User: The target is the bacterial small ribosomal subunit protein uS8: MSRTDPIADFITVLRNGVRAGRTEVTFPHSRMNESIARLLGREGFIERVEVTNQPGKRRFRRKWLRVHLRYFDELRRDSPLSHIGRVSKPGLRVYRGHKELPPVRGGSGVRIVSTSQGVITDIEARRRGIGGEVLVEVW

The starting design is an antibody Fv: VH: QVQLVQSGAEVKKPGASVKVSCKAFGYTFTRYAIHWVRQAPGQGLEWVGWINLKIGFTNYAQKFQGRVTMTRDTSISTAYMELSRLRSDDTAVYYCARTDLLIHDLDIWGQGTMVTVSS VL: DIQMTQSPSSVSASVGDRVTIACRASESIIFELNWYQQRPGKAPQLLIYAASHLQSGVPSRFSGSGSGTDFTLTINSLQPEDFATYYCQQDWSPPYTFGGGTKLEIK

Predicted complex (target, then binder):
């Protein structure tokens, strides 16, 4: 299987974890996926993310993201993370200027945008007057 | 105009609880979050926690975990912070401040509520 | 928790002076740094967000810079109303900690 879109893989792990009612999921670390996860936490879609370092062989050390999922109920049936989708893909990149970032679903959702100032929400990008690559959408 | 108006000053004894209110005017309450920040006399600002006003999720600084409860009543556009088992070092001005859910800076602040804890 | 260290803790200056206030984070917060001004007896007010962006209504004599761990607030040509306490705050990771403050006093 050729791949590889680590962002698409990560958001699939998040989606599947929520659908299964898991308390947490893990995924190999990347700076981009860490930024996405931290933003999801800031926006209330997940509880939090942690970066864990695990000792390994001398020439190989692996960091992991540990994502604590969030639910409205104790039976873990309903999550604020109801949808997370890939927008820009390796085969079809999506770039938008700050004026081209209209609200998602009338303002109830968010786009996560990679910009010159880091990974931020579409609302923040508009406020800063900058655009970027639209990575994912969330609601 | 857009503003946050807090309840009046309170004097409490150690071991009591206090509940501070923060009423919003002039904007769509549930589009924002409310942060609570305190300032002991002559000291700096200390973040207490925040509440998402639409769905009610909260996040508290570890120092206050187990003693603080943040709530809201969306029908009257009011947020609340309750702090229990008060100690003299909880004496401070308690501010509410709003942020857009997608931005996280504190653009509008309430006037502050002085809570004095004395034996 | 991310620790925010401001320096200096106080500074004396005259109207018309240029003042620079430093803020350091214990780990990278990229650009997620806010500056607040607090006049005596008043609530804080947002001056700068995202390290360098002026809040609406803030005079252009205020500027911010920096990224990562090191940030600076600069006030060009001080005015009488600028004598206040200034706080930085990170909004990258909860708890959203504040710096210890810098009191700007008239000389």
């Amino acid at each position: 299987m050729s791949r590889t879109d680590p962002i698409a893989d990560f958001i699939t792990v998040l989606r599947n974890g929520v659908r299964a009612g898991r308390t947490e999921v893990t995924f190999p670390h990347s700076r981009m996926n860490e930024s996405i996860a931290r933003l999801l936490g800031r926006e209330g879609f997940i509880e939090r993310v942690e970066v864990t370092n695990q000792p390994g062989k001398r020439r190989f050390r692996r960091k992991w993201l540990r994502v604590h999922l969030r639910y409205f109920d104790e039976l873990r049936r309903d999550s604020p993370l109801s949808h997370i989708g890939r927008v820009s893909k390796p085969g079809l990149r999506v770039y938008r200027g700050h004026k081209e970032l209209p609200p998602v679903r009338g303002g109830s959702g968010v786009r996560i945008v990679s910009t010159s100032q880091g990974v931020i929400t579409d609302i923040e990008a508009r406020r800063r007057g900058i655009g970027g690559e639209v990575l994912v959408e969330v609601w | 105009q857009v503003q946050l108006v807090q309840s009046g000053a309170e004097v409490k004894k150690p071991g009591a609880s206090v509940k501070v209110s923060c009423k919003a005017f002039g904007y769509t309450f549930t589009r924002y979050a409310i942060h609570w920040v305190r300032q002991a006399p002559g000291q700096g600002l200390e973040w207490v926690g925040w509440i998402n006003l639409k769905i009610g999720f909260t996040n508290y600084a570890q120092k206050f975990q187990g003693r603080v409860t943040m709530t809201r009543d969306t029908s009257i556009s009011t947020a609340y912070m309750e702090l229990s088992r008060l100690r003299s070092d909880d004496t401070a001005v308690y501010y509410c401040a709003r942020t857009d859910l997608l931005i996280h800076d504190l653009d509008i602040w309430g006037q502050g509520t002085m809570v004095t804890v004395s034996s | 928790d991310i620790q925010m260290t401001q320096s200096p803790s106080s500074v004396s200056a005259s109207v018309g002076d240029r003042v620079t206030i430093a803020c350091r984070a214990s780990e990278s917060i990229i650009f997620e740094l806010n500056w607040y001004q607090q006049r005596p007896g008043k609530a804080p007010q947002l001056l700068i967000y995202a390290a360098s962006h002026l809040q609406s209504g803030v005079p252009s004599r205020f500027s911010g810079s920096g990224s990562g761990t090191d940030f600076t607030l600069t006030i060009n040509s001080l005015q009488p109303e600028d004598f206040a306490t200034y706080y930085c705050q990170q909004d990258w990771s909860p708890p959203y900690t504040f710096g210890g403050g810098t009191k700007l006093e008239i000389k």

Where is the site?

Reply: It includes helical target residues from Arg31 to Glu43 and from Ile123 to Arg128, along with nearby strands and loops. Numbering is sequential along each chain, and antibody residues are marked VH or VL. All structures and binding outcomes here are computed, not measured.

User: What does VL F31T do in CDR-L1?

Reply: Computed binding goes down, so the starting design remains the template, the best so far and the base for each edit. A large aromatic ring gives way to a small polar side chain, but neither design is placed reliably on the target, so contacts cannot explain the loss.

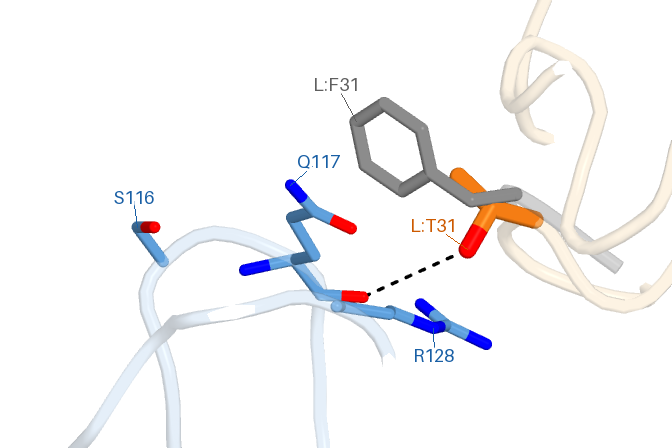
VL F31T is shown with the old side chain gray, the new one orange, and target Ser116, Gln117 and Arg128 blue. In every panel, a dashed line is a polar contact in that particular model; only those that persist from model to model count as bonds in the text.

User: And VL Y49D, in the framework?

Reply: This edit sends computed binding down and is dropped. It trades an aromatic side chain for a short acid, with no dependable pose on either side to show why that matters.

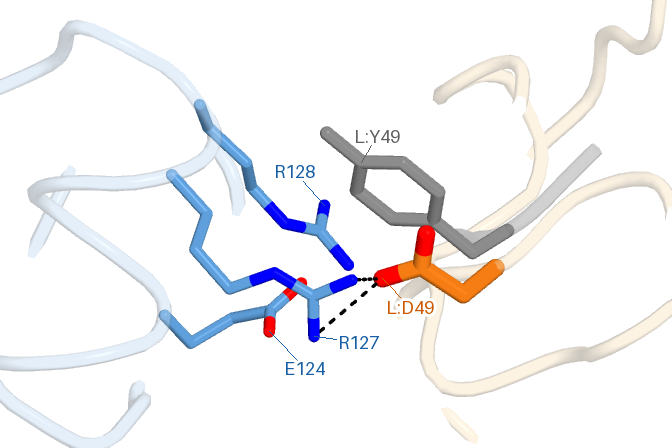
VL Y49D appears with target Glu124, Arg127 and Arg128.

User: What about VL P94L in CDR-L3?

Reply: Computed binding goes up, and this design becomes the template. The antibody now has a well-defined pose, though VL Leu94 only grazes target Gly41. So light a contact explains little; removing proline's backbone constraint may let the loop sit better.

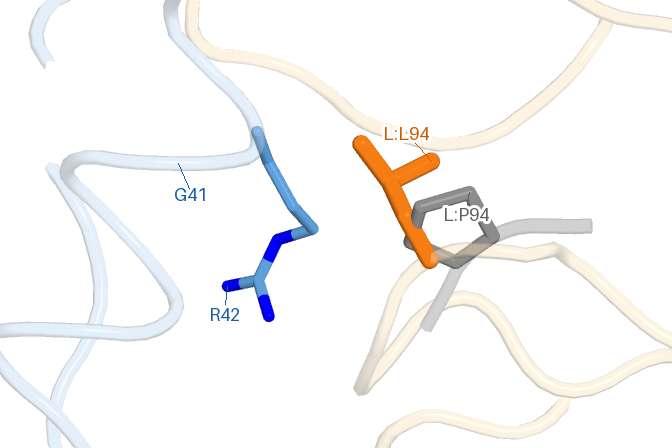
VL P94L is drawn with target Gly41 and Arg42.

User: How does VH F57Q in CDR-H2 fare?

Reply: Computed binding goes down sharply. In the template, VH Phe57 rests against target Arg70, Tyr71, Phe72 and Pro80, while the glutamine design has no settled pose. A flexible amide is probably a poor substitute for a ring on this largely aromatic and nonpolar patch, and phenylalanine stays.

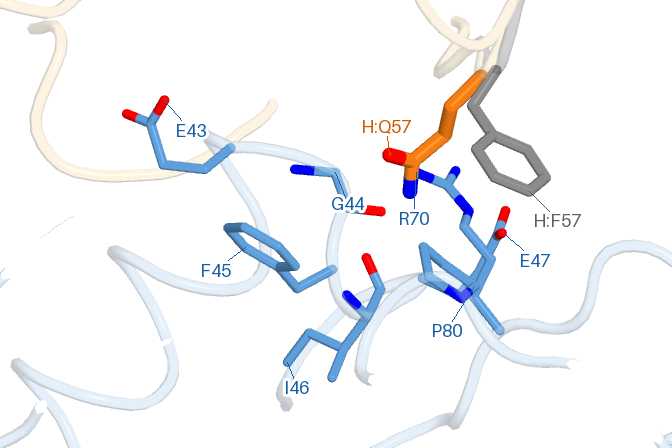
VH F57Q is overlaid on the template's pose, with target residues including Gly44, Glu47, Arg70 and Pro80.

User: What happens with VL H53F in CDR-L2?

Reply: It takes computed binding down, so histidine is kept. VL His53 lies against target Arg128, and with phenylalanine the antibody's placement becomes uncertain. A ring alone seems insufficient; histidine's smaller size or polar nitrogens may suit the spot better.

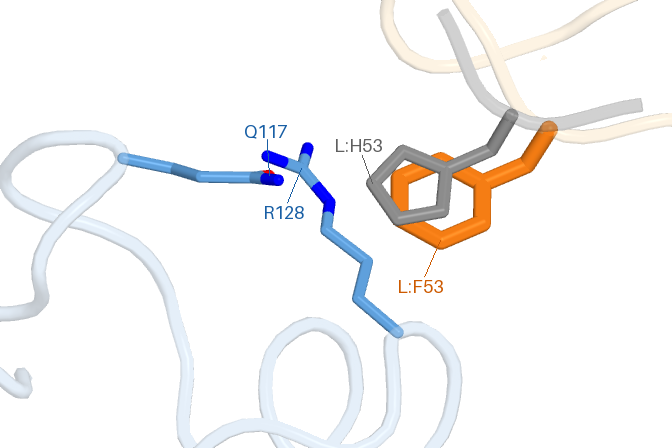
VL H53F is shown with target Gln117 and Arg128.

User: And VL Y49Q?

Reply: Computed binding goes down a long way, and the template stands. VL Tyr49 packs against target Arg127, whereas the glutamine design cannot be placed with confidence. Aromatic rings offer arginine a broad, flat surface, which both glutamine and the earlier aspartate lack.

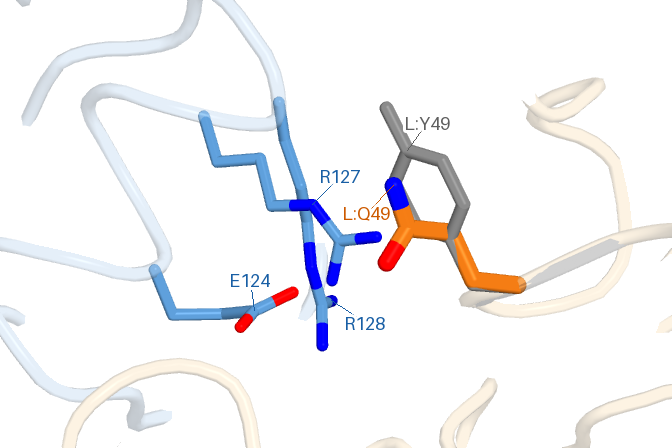
VL Y49Q is overlaid on the template's pose, with target Glu124, Arg127 and Arg128.

User: What does VL F31I do?

Reply: Computed binding goes down steeply, so the edit is discarded. VL Phe31 leans on target Gln117, and isoleucine leaves no reliable pose. Since threonine also loses here, the position appears to need the ring's reach or flat shape, beyond simple hydrophobicity.

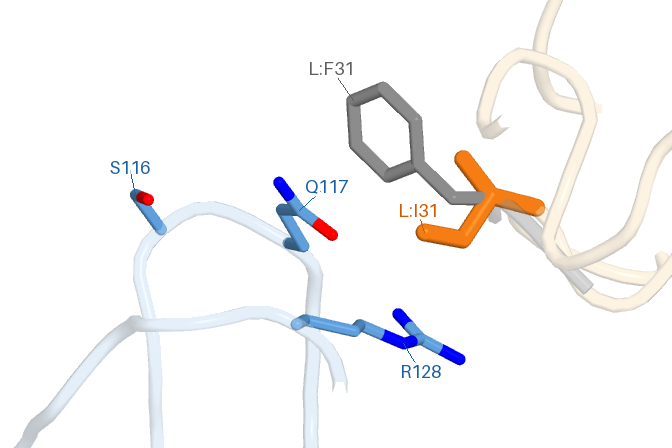
VL F31I appears with target Ser116, Gln117 and Arg128.

User: How about VH K54L in CDR-H2?

Reply: Computed binding holds about level, and the template keeps lysine. VH Lys54 only brushes target Ser108, and leucine finds no consistent partner. The position seems peripheral, with little depending on its charge.

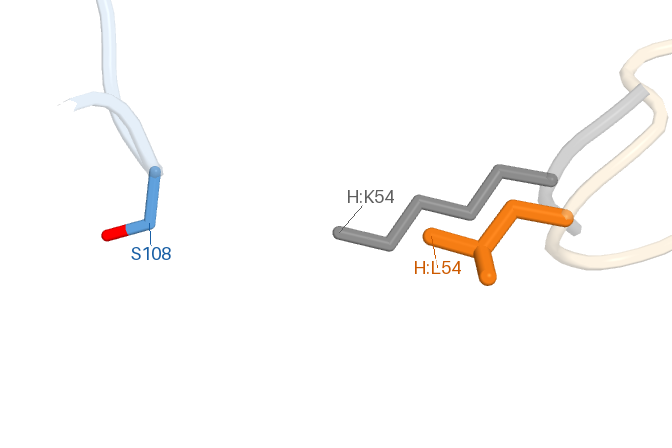
VH K54L is drawn with target Ser108.

User: What comes of VH L102H in CDR-H3?

Reply: Computed binding goes up greatly, making this the new template. VH Leu102 packs against target Glu43, Val110, Thr121 and Ile123, with backbone hydrogen bonds to Glu43 and Thr121. Histidine keeps most of that packing and the backbone bond to Thr121, and now bonds to Glu43 through its side chain. The likely advantage is a ring that fills a partly nonpolar site while giving the acid there a polar partner.

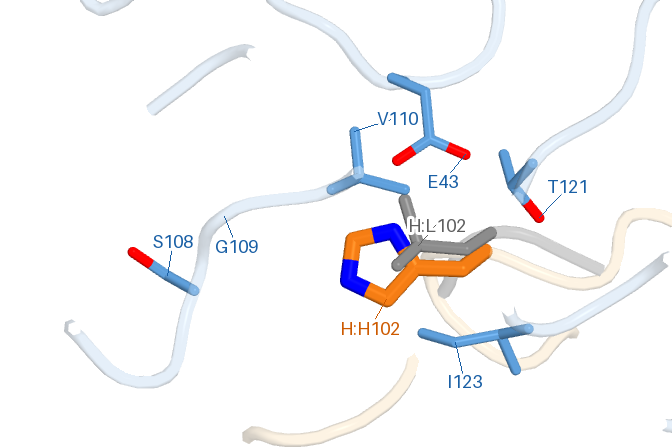
VH L102H is shown among target residues including Glu43, Val110, Thr121 and Ile123.

User: And VL H53D?

Reply: Here computed binding goes down heavily, and histidine stays. Aspartate scarcely reaches target Arg128, against which VL His53 rests. VL Phe31 gains packing on target Ile120, Glu124 and Arg128, but VH Trp50 leaves target Gly44 and VH His102 loses its backbone bond to target Thr121. An opposite charge apparently cannot replace histidine's fit.

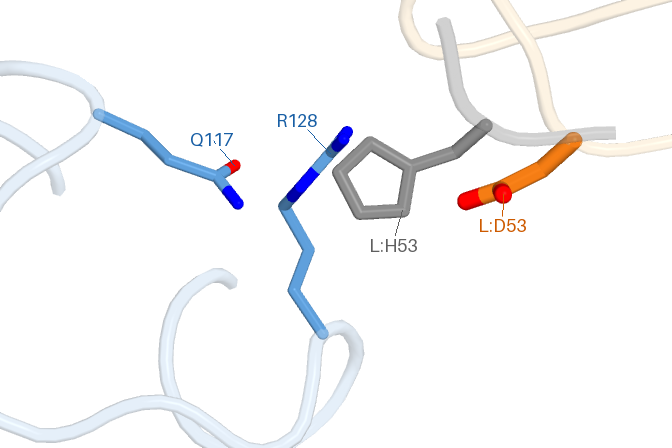
VL H53D appears with target Gln117 and Arg128.

User: What does VH F57Q do on this template?

Reply: Computed binding goes down again, though less severely, and the edit is rejected. Glutamine just skims target Arg70, giving up the ring's packing across Arg70, Tyr71, Phe72 and Pro80. Its neighbours suffer too: VH Trp50 loses target Gly44, VH Ile55 loses target Phe72, and VH Thr58 loses its backbone bond to target Arg70. This suggests that the ring anchors CDR-H2.

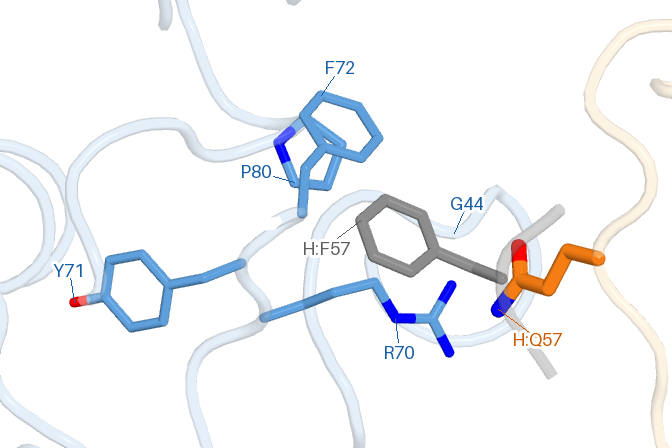
VH F57Q is drawn with target Gly44, Arg70, Tyr71, Phe72 and Pro80.

User: What about VL W92Y in CDR-L3?

Reply: Computed binding is essentially unchanged, so tryptophan remains. VL Trp92 lies against target Ser35 and Arg38; tyrosine keeps the Arg38 packing and makes a backbone hydrogen bond to target Arg42. Either aromatic seems adequate.

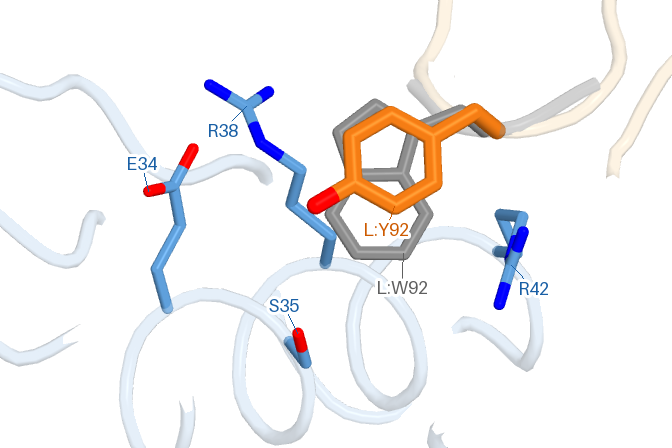
VL W92Y is shown with target Glu34, Ser35, Arg38 and Arg42.

User: How does VL E32Y in CDR-L1 turn out?

Reply: It drives computed binding far down and is not kept. VL Glu32 forms a salt bridge with target Arg128, while tyrosine packs against target Arg42 instead. VH His104 and VL Phe31 gain contacts, but VH Trp50, Thr58 and Asn59 lose theirs with target Gly44, Arg70 and Glu47, respectively. Both the missing charge pair and the added bulk may contribute.

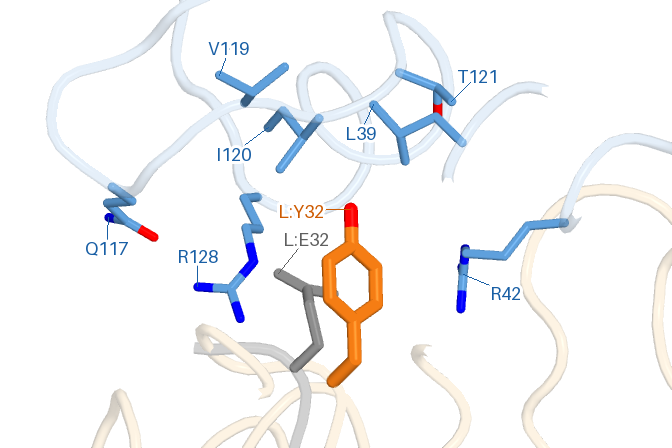
VL E32Y appears with target residues including Arg42, Gln117, Ile120 and Arg128.

User: And VL L94D?

Reply: With aspartate, computed binding goes down, so leucine is retained. The faint touch on target Gly41 disappears. VL Asp91 gains a salt bridge to target Arg42, yet the same CDR-H2 contacts with target Gly44, Arg70 and Glu47 are lost. Merely removing proline may therefore not be enough: leucine's nonpolar bulk could help seat the antibody indirectly.

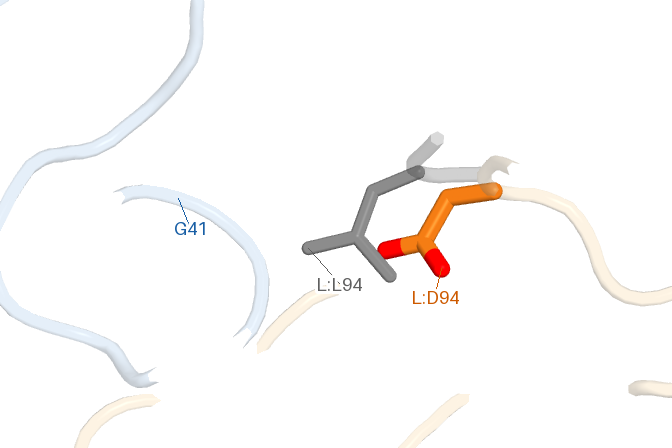
VL L94D is drawn with target Gly41.

User: What does VL Y49D do on the current template?

Reply: Computed binding goes down by a wide margin, and tyrosine stays. Aspartate replaces the packing on target Arg127 with a salt bridge, but also sits close to the like-charged target Glu124. Although VL Glu32 and Asp91 gain salt bridges to target Arg42, VH Ile103 comes off target Ile123 and VL Ala50 off target Arg128. Repulsion and lost packing plausibly outweigh the new charge pairs. Neutral glutamine also loses here, pointing to the missing ring as the shared problem.

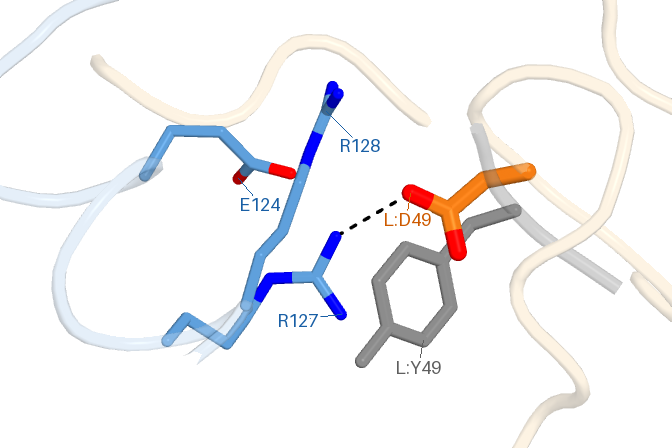
VL Y49D is shown with target Glu124, Arg127 and Arg128.

User: What happens with VL I30D in CDR-L1?

Reply: Computed binding goes up, and this design takes over as the template. VL Ile30 makes only glancing contact with target Gln117, Gly118 and Val119, whereas aspartate forms a salt bridge with target Arg31. That arginine also gains hydrogen bonds from VL Ser28 and packing from VL Trp92, which leaves target Ser35. The acid seems to recruit a new partner while sacrificing little.

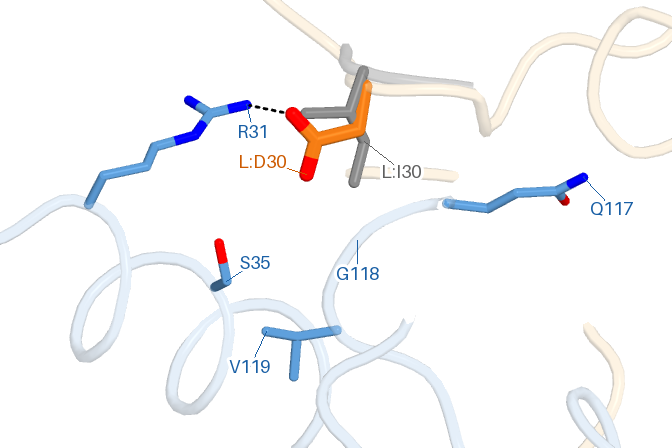
VL I30D appears with target Arg31, Ser35, Gln117, Gly118 and Val119.

User: And VL A50Y in CDR-L2?

Reply: Computed binding goes down sharply, so alanine is kept. VL Ala50 sits against target Arg128. Tyrosine packs on target Gln117, Ile120 and Arg128 and hydrogen-bonds to the Gln117 backbone, but VL Glu32 switches its salt bridge from target Arg128 to Arg42. The larger side chain probably disrupts an arrangement around Arg128 that is worth more than the added contacts.

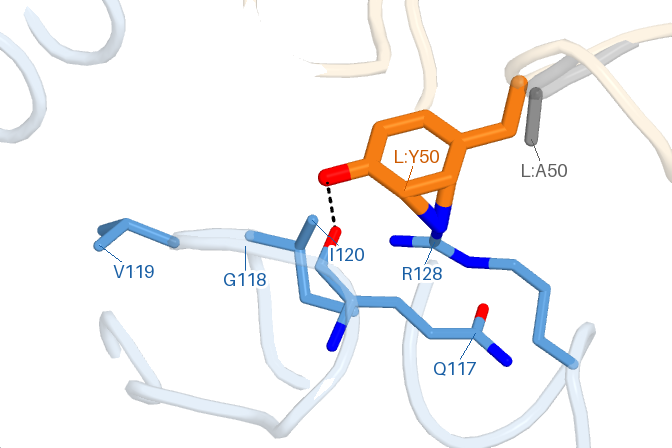
VL A50Y is drawn with target Gln117, Gly118, Val119, Ile120 and Arg128.

User: Which design is best overall?

Reply: The one carrying VH L102H + VL I30D + VL P94L. Its computed binding is far above the start's, and its interface is confidently predicted.

Its sequence is: VH: QVQLVQSGAEVKKPGASVKVSCKAFGYTFTRYAIHWVRQAPGQGLEWVGWINLKIGFTNYAQKFQGRVTMTRDTSISTAYMELSRLRSDDTAVYYCARTDLHIHDLDIWGQGTMVTVSS VL: DIQMTQSPSSVSASVGDRVTIACRASESIDFELNWYQQRPGKAPQLLIYAASHLQSGVPSRFSGSGSGTDFTLTINSLQPEDFATYYCQQDWSLPYTFGGGTKLEIK

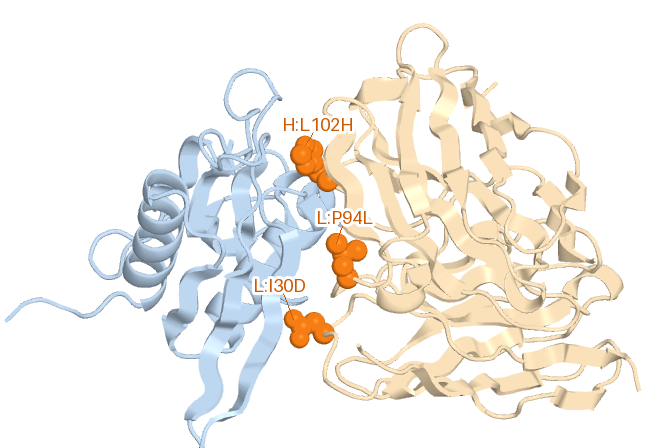
The whole complex is shown with the target pale blue, the antibody pale orange, and the side chains that differ from the start as orange spheres.

User: What does this target want from a binder?

Reply: The predictions favor a polar ring at VH 102, where histidine bonds to target Glu43 and packs against Val110 and Ile123. They favor aromatics at VH 57 for the target's Arg70 to Phe72 loop and Pro80, at VL 49 for target Arg127, and at VL 31 for target Gln117. At VL 92, either tryptophan or tyrosine serves against target Arg38.

Acids are favored at VL 30 and VL 32, pairing with target Arg31 and Arg128. Around the latter, small VL Ala50 and VL His53 fare better than their replacements. Leucine is preferred at VL 94, for reasons its own contact leaves unclear. VH Ile103, His104 and Asp105 also meet the target's helices in the model, though no edit tests them.

The predictions argue against trading packed rings for smaller or flexible side chains, adding bulk at VL 32 or VL 50, and placing acids at VL 49, VL 53 or VL 94. Although this surface is rich in arginine, a new salt bridge is predicted to help only where the existing packing largely survives.